Designing a minibinder against Peptidase M15

The target is Peptidase M15, possibly a single domain of it. The site spans exposed strands, neighboring loops and flanking helices.

Target sequence: MRLSKNFTVAEIEHSNTAKRLGIKNEMPEKHLENMQRLITNLIQPMRDALGPIRVTSGYRSKELNRAIGGSNRSQHSKAQALDLQFWSEGKMNNKVIYDWVLNSELEFDQMINEFDFAWIHISLKESNNRKQVLEAYKDNEGDTAYRLI

Starting binder, 86 residues: MSFEQFFGEVFREFVKDLEKEGVELEPEMAEFFQELYELFKNGNLELARQALKSFLEENPQLSEVQRELVKKYFQKLVDFWEEQNQ

Predicted starting complex, target first:
């Protein structure tokens, strides 16, 4: 099943952990609606502008999330979020995603620059989107912390 | 130090060591460390060990240097987790 020109349900549901554990990781209809909204309104426009986008973490079913001990509040378990990477000329450059989102004027709920651009977490809700941007920084003690931008 | 802070340091040093050795950070390695973050954050050491085994078996194209660096930094995550749970 296809969500858009460049993104499929199978790609979003893919999980190496689910495969190893024999857990079905399939979006029910409500979650499929959430992912369709995210793909249509944000991720496909991003793909059109930037070229190929790698989804590194997509949907996590309740069963999968429980098996790995994850939070029951995860946006990935609501199919409202993706973790993304951008690779160009053999190099990872996720800042490209981050900057594009900031300049796009498109709706989003939360964008997190994870571990100094190791991946970008991006989410979109049906309503009440916060446009919240979080970025890692080194505090005065040299520890990694997160701040709103 | 929190696990989140430690993981960030581990990943940064992993990337630096790859550069120092003249080998590339491959997409599969970056994805693997992201998977490790989730497993270790949630205390799933046994699943993390299974993930390492599967990762190394599923990625025969990686050089010996890349494989050794993945194992080295995996062990650092294990060591931190065990220290936290004593």
């Amino acid at each position: 099943m296809r969500l858009s020109k460049n993104f499929t349900v199978a790609e979003i549901e893919h999980s190496n952990t689910a495969k190893r554990l024999g857990i079905k990781n399939e979006m029910p209809e409500k979650h499929l609606e959430n992912m369709q909204r995210l793909i249509t309104n944000l991720i496909q426009p991003m793909r059109d502008a930037l070229g190929p986008i790698r989804v590194t973490s997509g949907y996590r079913s309740k069963e999968l999330n429980r098996a790995i001990g994850g939070s029951n509040r995860s946006q990935h378990s609501k199919a409202q979020a993706l973790d993304l990477q951008f690779w160009s000329e053999g190099k990872m450059n996720n800042k490209v995603i981050y900057d594009w989102v900031l300049n796009s004027e498109l709706e989003f709920d939360q964008m997190i620059n994870e571990f100094d651009f190791a991946w970008i977490h991006i989410s979109l809700k049906e309503s009440n989107n916060r446009k919240q941007v979080l970025e890692a920084y080194k505090d005065n003690e040299g520890d990694t912390a997160y701040r709103l931008i | 130090m929190s696990f989140e802070q430690f993981f960030g340091e581990v990943f940064r040093e992993f990337v630096k060591d790859l550069e120092k050795e003249g080998v590339e950070l491959e997409p599969e390695m970056a994805e693997f460390f992201q998977e490790l973050y989730e497993l270790f954050k949630n205390g799933n050491l046994e699943l993390a060990r299974q993930a390492l085994k599967s990762f190394l078996e599923e990625n025969p194209q990686l050089s010996e240097v890349q494989r050794e660096l993945v194992k080295k930094y995996f062990q650092k995550l294990v060591d931190f987790w065990e220290e936290q749970n004593q």

At the start, binder helix 2 lies across target Trp87, Thr56, Trp119 and Ile68, helix 1 meets target Phe115 and Thr144, and helix 3 reaches target Leu21. All structures and binding effects here are computed, not measured. Each trial makes substitutions in the best binder so far, called the reference.

Trial 1. Q: Say whether Arg12Gln, Glu26Thr and Gln50Leu raise predicted binding. A: They do, and all are carried forward. In helix 1, Arg12 sits near the similarly charged target Lys138. Gln12 instead hydrogen-bonds to the backbone of target Phe115, and binder Glu9 gains a salt bridge to that lysine. Relief of repulsion is a plausible cause, though not isolated. Binder positions 26 and 50 stay peripheral.

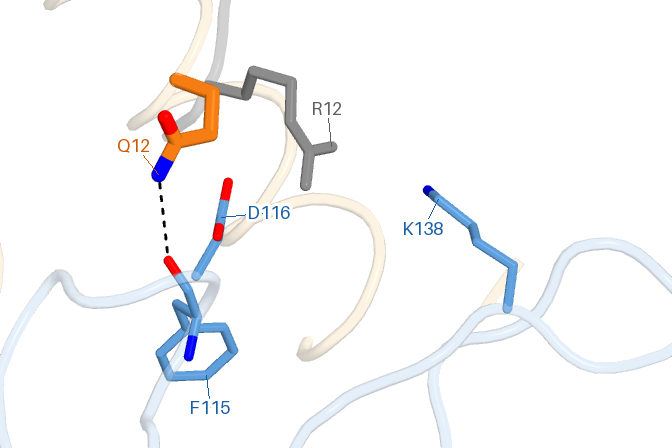
Arg12Gln with target Phe115, Asp116 and Lys138, showing the old side chain in gray, the new in orange and target residues in blue. Each close-up shows one of several predicted models, with close polar atoms joined by dashes; the discussion ignores those that don't recur across predictions.

Trial 2. Q: Describe the predicted binding consequence of Thr26Ile, Pro27Tyr and Glu31Met. A: Decline, and a large one. In helix 2, Tyr27 adds contact with target Thr56 and the Val55 backbone, but Met31 gives up a salt bridge to target Arg54. Binder position 26 remains marginal. Losing the charge pair and proline's rigidity may outweigh the additions.

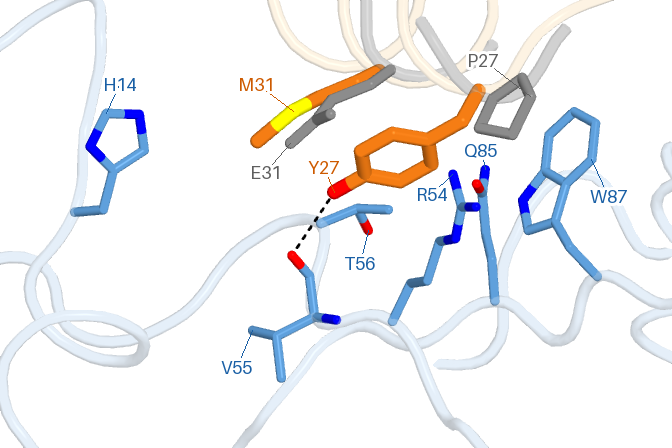
Pro27Tyr and Glu31Met with target Arg54, Val55, Thr56 and Trp87.

Trial 3. Q: Is the Met1Val, Gln5Glu, Pro27Gln variant predicted to bind more strongly? A: No, it appears to bind more weakly. Binder Glu5 gains a salt bridge to target Lys138 and Gln27 a hydrogen bond to target Arg54, while Val1 loses a faint contact. These contacts do not explain the decline; proline may simply suit the beginning of helix 2.

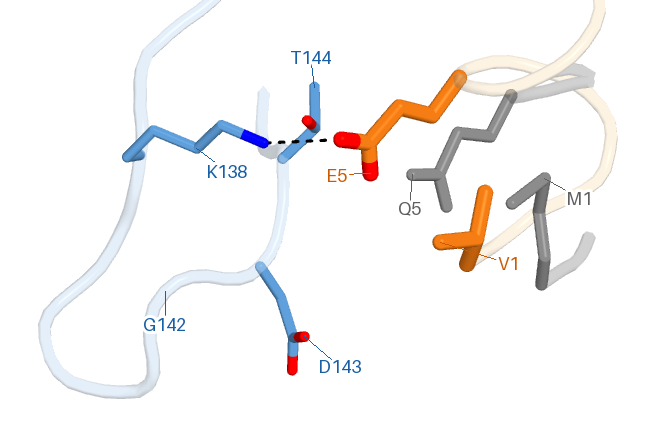
Gln5Glu and Met1Val with target Lys138, Asp143 and Thr144.

Trial 4. Q: True or false: the Met1Pro, Gln5Ser, Gly8Leu variant is expected to outperform the reference. A: False, the two should roughly tie, and the reference stays. In helix 1, Ser5 hydrogen-bonds to target Thr144 and Leu8 rests against target Phe115, while the terminal Pro1 stays marginal. Binder Gln12 loses its hydrogen bond, perhaps cancelling the gains.

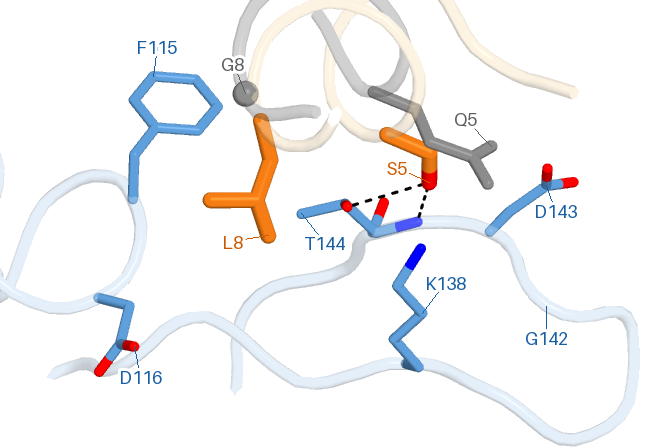
Gln5Ser and Gly8Leu with target Phe115, Asp143 and Thr144.

Trial 5. Q: Say whether Phe7Leu, Leu25Ile and Gln34Tyr raise modelled binding. A: They do, and this variant becomes the reference. In helix 2, Tyr34 keeps glutamine's hydrogen bond to target Asp83 and lies against target Thr56, Ser57 and Trp119. A ring with a polar tip plausibly suits this mixed surface. The binder's loop residue Ile25 gains a backbone hydrogen bond to target Trp87, while Leu7 gives up contact with target Phe115 and Trp119. No substitution can be credited alone.

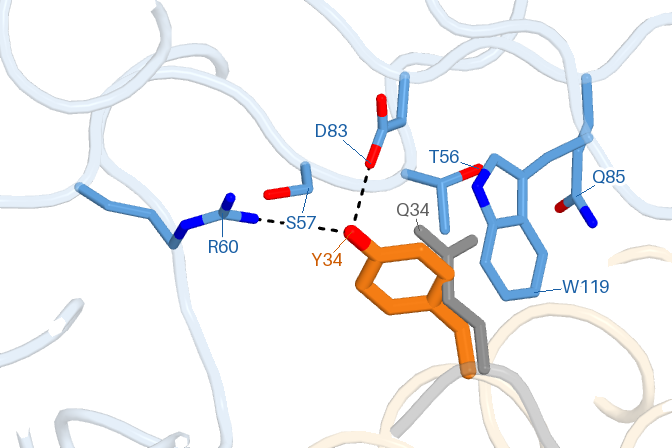
Gln34Tyr with target Thr56, Ser57, Asp83 and Trp119.

Trial 6. Q: What verdict describes the computed effect of Glu4Asp, Gln5Ser and Tyr34Gln on binding? A: Decline, by a wide margin. Binder Asp4 still meets target Phe115, and Ser5 bonds to target Thr144. Gln34 reaches target Asp83 but lacks the ring's broad packing, a likely cost. Binder Gln12 and Ile25 also lose hydrogen bonds.

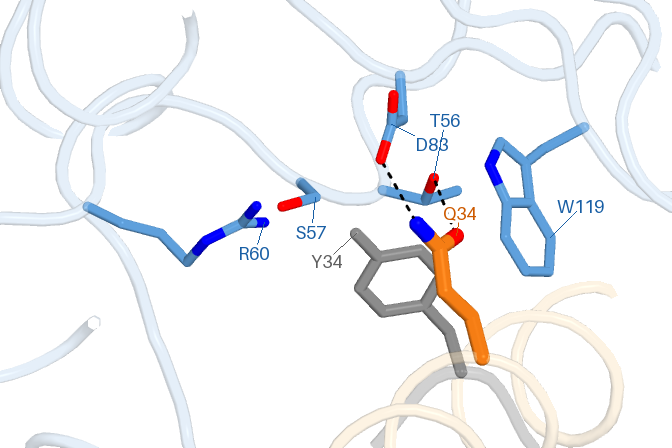
Tyr34Gln with target Thr56, Ser57, Asp83 and Trp119.

Trial 7. Q: Is the Gln5Ser, Tyr34Gln, Asn44Arg variant predicted to bind more strongly? A: No, it appears far weaker. Unlike the peripheral asparagine, Arg44 in the binder's loop bonds to the backbone of target Ala67 and leans on Ile68. Yet the tyrosine's packing and binder Gln12's hydrogen bonds vanish again. Since Gln5Ser also recurs, the cause remains ambiguous.

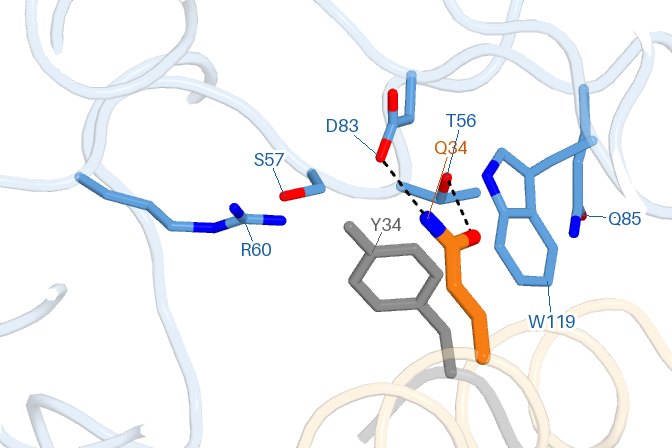
Tyr34Gln with target Thr56, Asp83, Gln85 and Trp119.

Trial 8. Q: True or false: the Leu7Phe, Gln12Arg, Tyr34Gln variant would beat the reference in predicted binding. A: False, it would fall far short. Binder Phe7 regains target Phe115 and Trp119, but Arg12 loses the hydrogen bonds to the target backbone at Phe115 and Asp116, and Gln34 covers less surface. Tyr34Gln is common to trials 6 through 8, which suggests, without proving, that the ring matters.

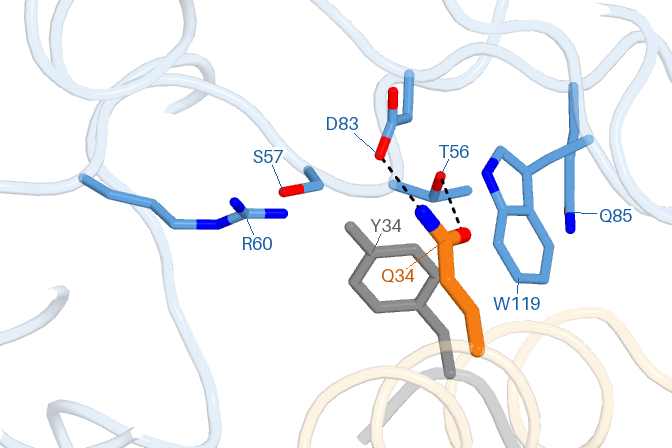
Tyr34Gln with target Thr56, Arg60, Asp83 and Trp119.

Trial 9. Q: Say whether Glu4Asp, Asn44Glu and Leu47Asp raise predicted binding. A: They don't; they lower it sharply. No reliable bound arrangement emerges, so the new contacts are unknown. In the reference, Leu47 of helix 3 lies against target Leu21, and a carboxylate probably suits that nonpolar neighbor poorly.

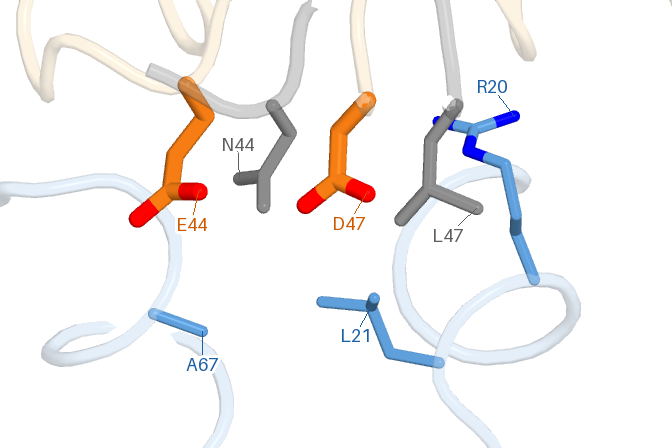
Leu47Asp and Asn44Glu with target Arg20, Leu21 and Ala67.

Trial 10. Q: Describe the expected binding consequence of Gly8Ile, Ile25Leu and Ser54Ala. A: None, or nearly so, and the reference stands. Binder Ile8 gains contact with target Phe115, Leu25 trades a backbone bond to target Trp87 for packing, and Ala54 stays marginal. As in trial 4, enlarging binder position 8 coincides with losing Gln12's hydrogen bonding, suggesting competition for the same target loop.

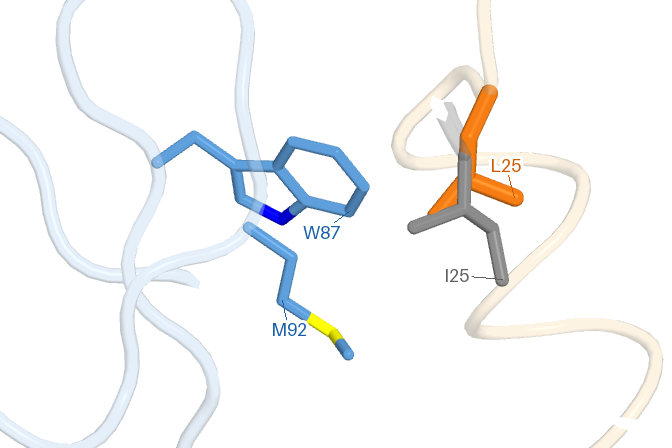
Ile25Leu with target Trp87 and Met92.

Trial 11. Q: Is the Leu39Met, Lys41Gln, Asn44Phe variant predicted to bind more strongly? A: No, it appears much weaker and cannot be placed with confidence. Around the end of helix 2 in the reference, Lys41 contacts target Gly69, while binder Leu39 and Asn44 only graze the surface. Such light contacts do not explain so large a drop.

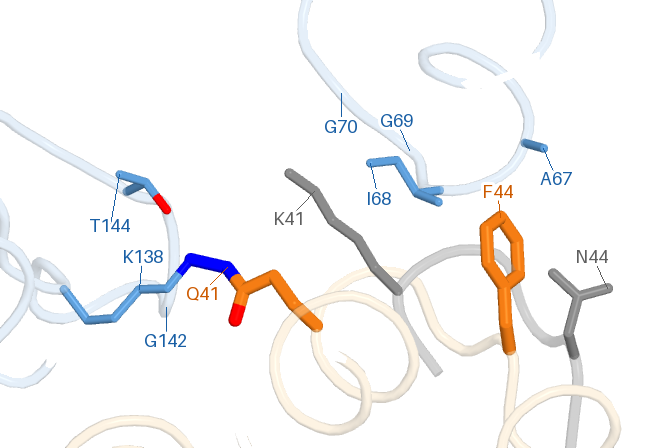
Asn44Phe and Lys41Gln with target Ala67, Ile68, Gly69 and Gly70.

Trial 12. Q: True or false: the Tyr34Asn, Asn44Met, Ala51Tyr variant is expected to outperform the reference. A: False, it should do far worse, and its placement is uncertain. Binder Asn34 is probably too short to fill the tyrosine's place. In helix 3, Tyr51 may also crowd target Arg20, which alanine already touches.

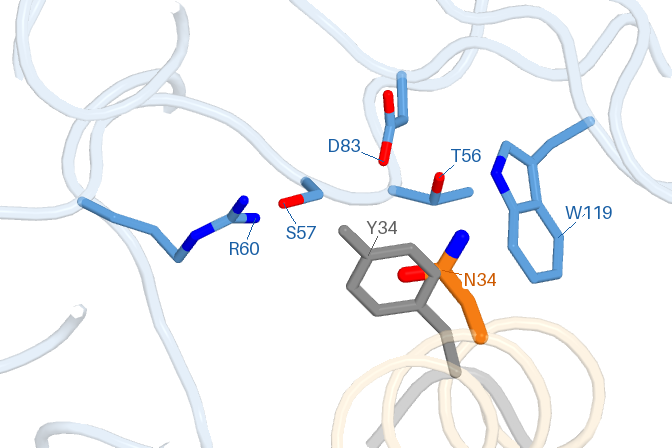
Tyr34Asn with target Thr56, Ser57, Asp83 and Trp119.

Trial 13. Q: Say whether Glu24Asp, Glu35Arg and Leu39Gln raise computed binding. A: They don't; it falls steeply, with no dependable model of the complex. In the reference, Glu35 of helix 2 forms a salt bridge with target Arg20, so arginine there may turn attraction into repulsion. Shortening binder Glu24 could also cost its contact with target Lys91.

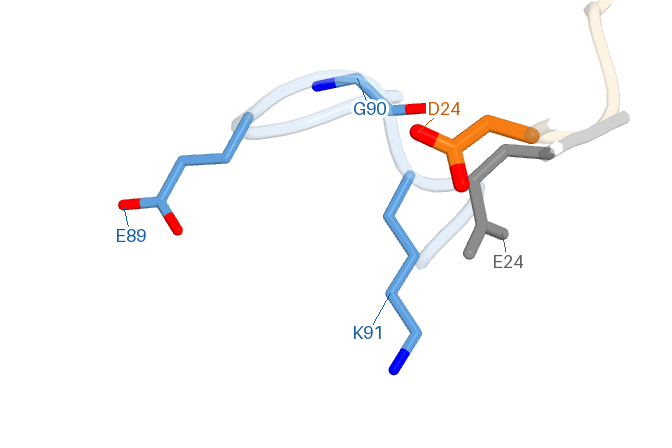
Glu24Asp, laid onto the reference's pose, with target Glu89, Gly90 and Lys91.

Trial 14. Q: What verdict describes the predicted effect of Gln5Lys, Glu9Arg and Ala51Ile on binding? A: Decline, a severe one that leaves the bound position unresolved. Binder Gln5 normally bonds to the backbone of target Thr144, and Glu9 pairs with target Lys138. Added positive charge plausibly repels that lysine, though the bulk of binder Ile51 may contribute.

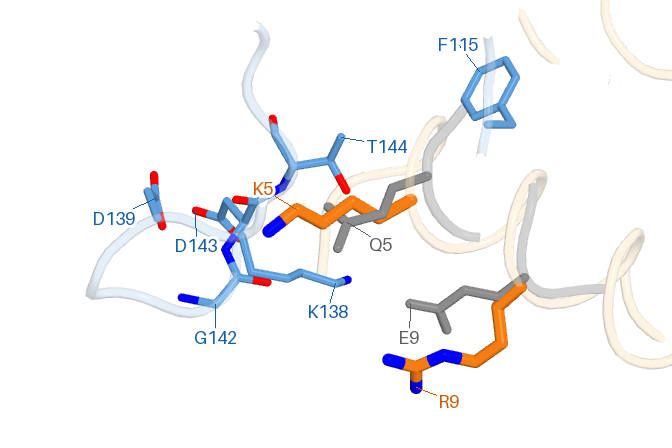
Gln5Lys and Glu9Arg, laid onto the reference's pose, with target Lys138, Asp143 and Thr144.

Trial 15. Q: Is the Thr26Pro, Ala30Val, Asn42Asp variant predicted to bind more strongly? A: No, it appears far weaker, with no trustworthy bound structure. In helix 2, Asn42 hydrogen-bonds to the backbone of target Ala67, probably as a donor, a role aspartate cannot fill. Binder Val30 may also crowd target Trp87, and Pro26 may constrain its own loop.

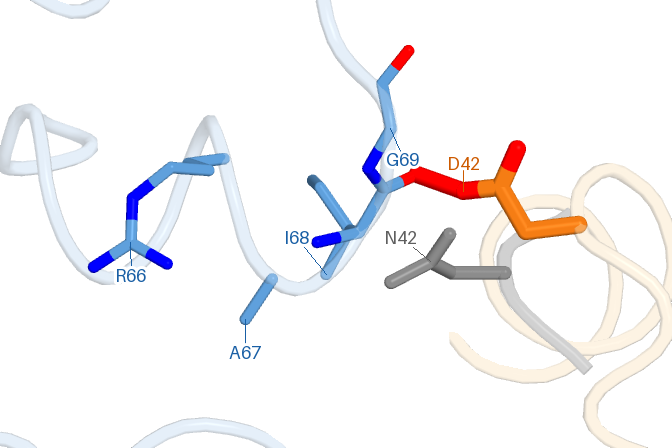
Asn42Asp with target Arg66, Ala67, Ile68 and Gly69.

Trial 16. Q: True or false: the Glu4Arg, Glu24Lys, Glu38Thr variant would surpass the reference in modelled binding. A: False, it would trail badly. Binder Arg4 gains a salt bridge to target Glu114, but Lys24 loses target Lys91, possibly through repulsion, and the shorter Thr38 loses a hydrogen bond to target Thr17. Binder Ile25 also sheds its backbone bond. The losses apparently dominate.

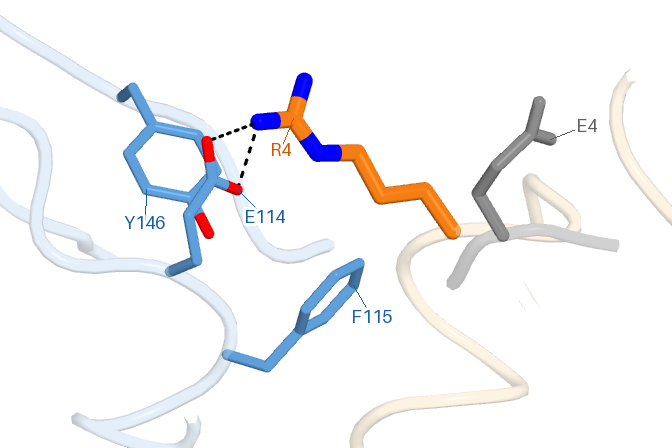
Glu4Arg with target Glu114, Phe115 and Tyr146.

Trial 17. Q: Say whether Tyr34Lys, Tyr37Ala and Glu38Ser raise predicted binding. A: They don't; they lower it greatly, and no convincing complex results. In the reference, both tyrosines meet target Trp119, Tyr37 also covers target Phe115, and Glu38 reaches target Thr17 and Ile68. Stripping this face of helix 2 probably removes the center of the interface.

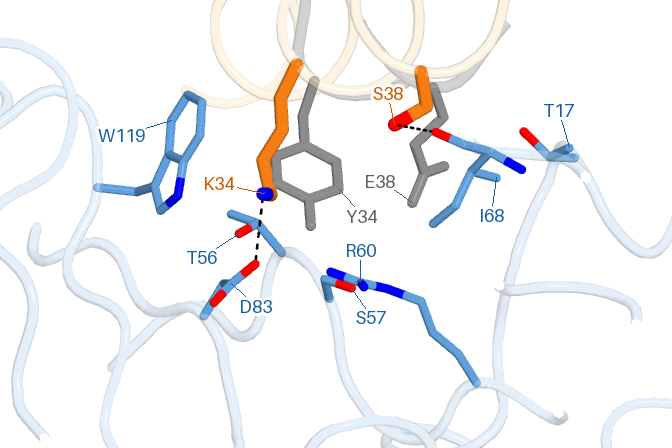
Tyr34Lys and Glu38Ser with target Thr17, Ile68, Asp83 and Trp119.

Trial 18. Q: Describe the computed binding consequence of Ala30Thr, Asn42Lys and Ser54Glu. A: Decline, and a steep one. Binder Thr30 gains a hydrogen bond to target Gln85, and Glu54 a salt bridge to target Arg20. However, Lys42 loses the bond to the backbone of target Ala67, and binder Ile25 loses its bond to target Trp87. Those may matter more than the gains.

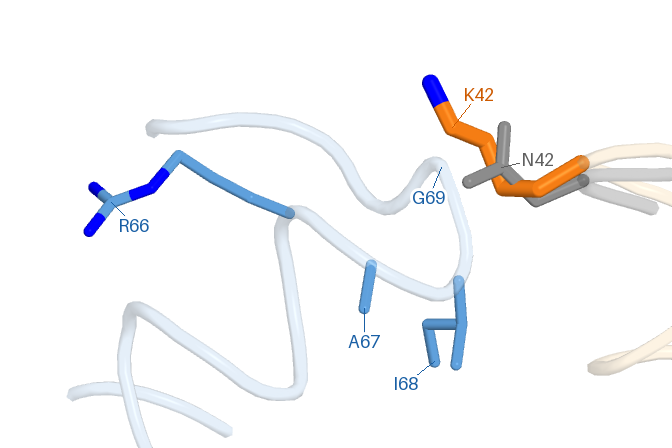
Asn42Lys with target Arg66, Ala67, Ile68 and Gly69.

The best design is that of trial 5, carrying Phe7Leu, Arg12Gln, Leu25Ile, Glu26Thr, Gln34Tyr and Gln50Leu. It is predicted to bind far better than the start, with a confidently modelled interface.

Final sequence: MSFEQFLGEVFQEFVKDLEKEGVEITPEMAEFFYELYELFKNGNLELARLALKSFLEENPQLSEVQRELVKKYFQKLVDFWEEQNQ

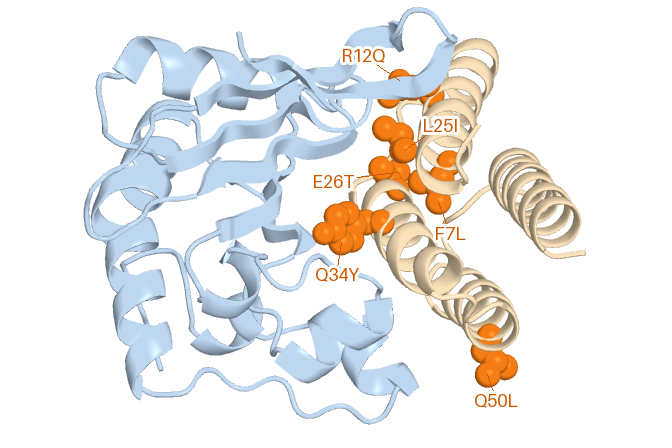
The final complex, with the target pale blue, the binder pale orange and side chains that differ from the start as orange spheres.

Because substitutions come in groups, preferences at single positions are inferences. The predictions favor an interface centered on binder helix 2, with Tyr34 and Tyr37 against target Trp119 and the former bonding to target Asp83. On either side, they favor a rigid Pro27 and small Ala30 beside target Trp87, and the amide of Asn42 at the backbone of target Ala67. In helix 1, neutral Gln12 suits the target backbone at Phe115 and Asp116. In helix 3, nonpolar Leu47 suits target Leu21, and a small Ala51 suits target Arg20.

The predictions also favor glutamates at binder positions 9, 24, 35 and 38, facing target Lys138, Lys91, Arg20 and Thr17 respectively. They disfavor positive charge near those basic target residues, loss of the central rings, extra bulk where alanine already fits, and new peripheral salt bridges that come at the expense of existing hydrogen bonds.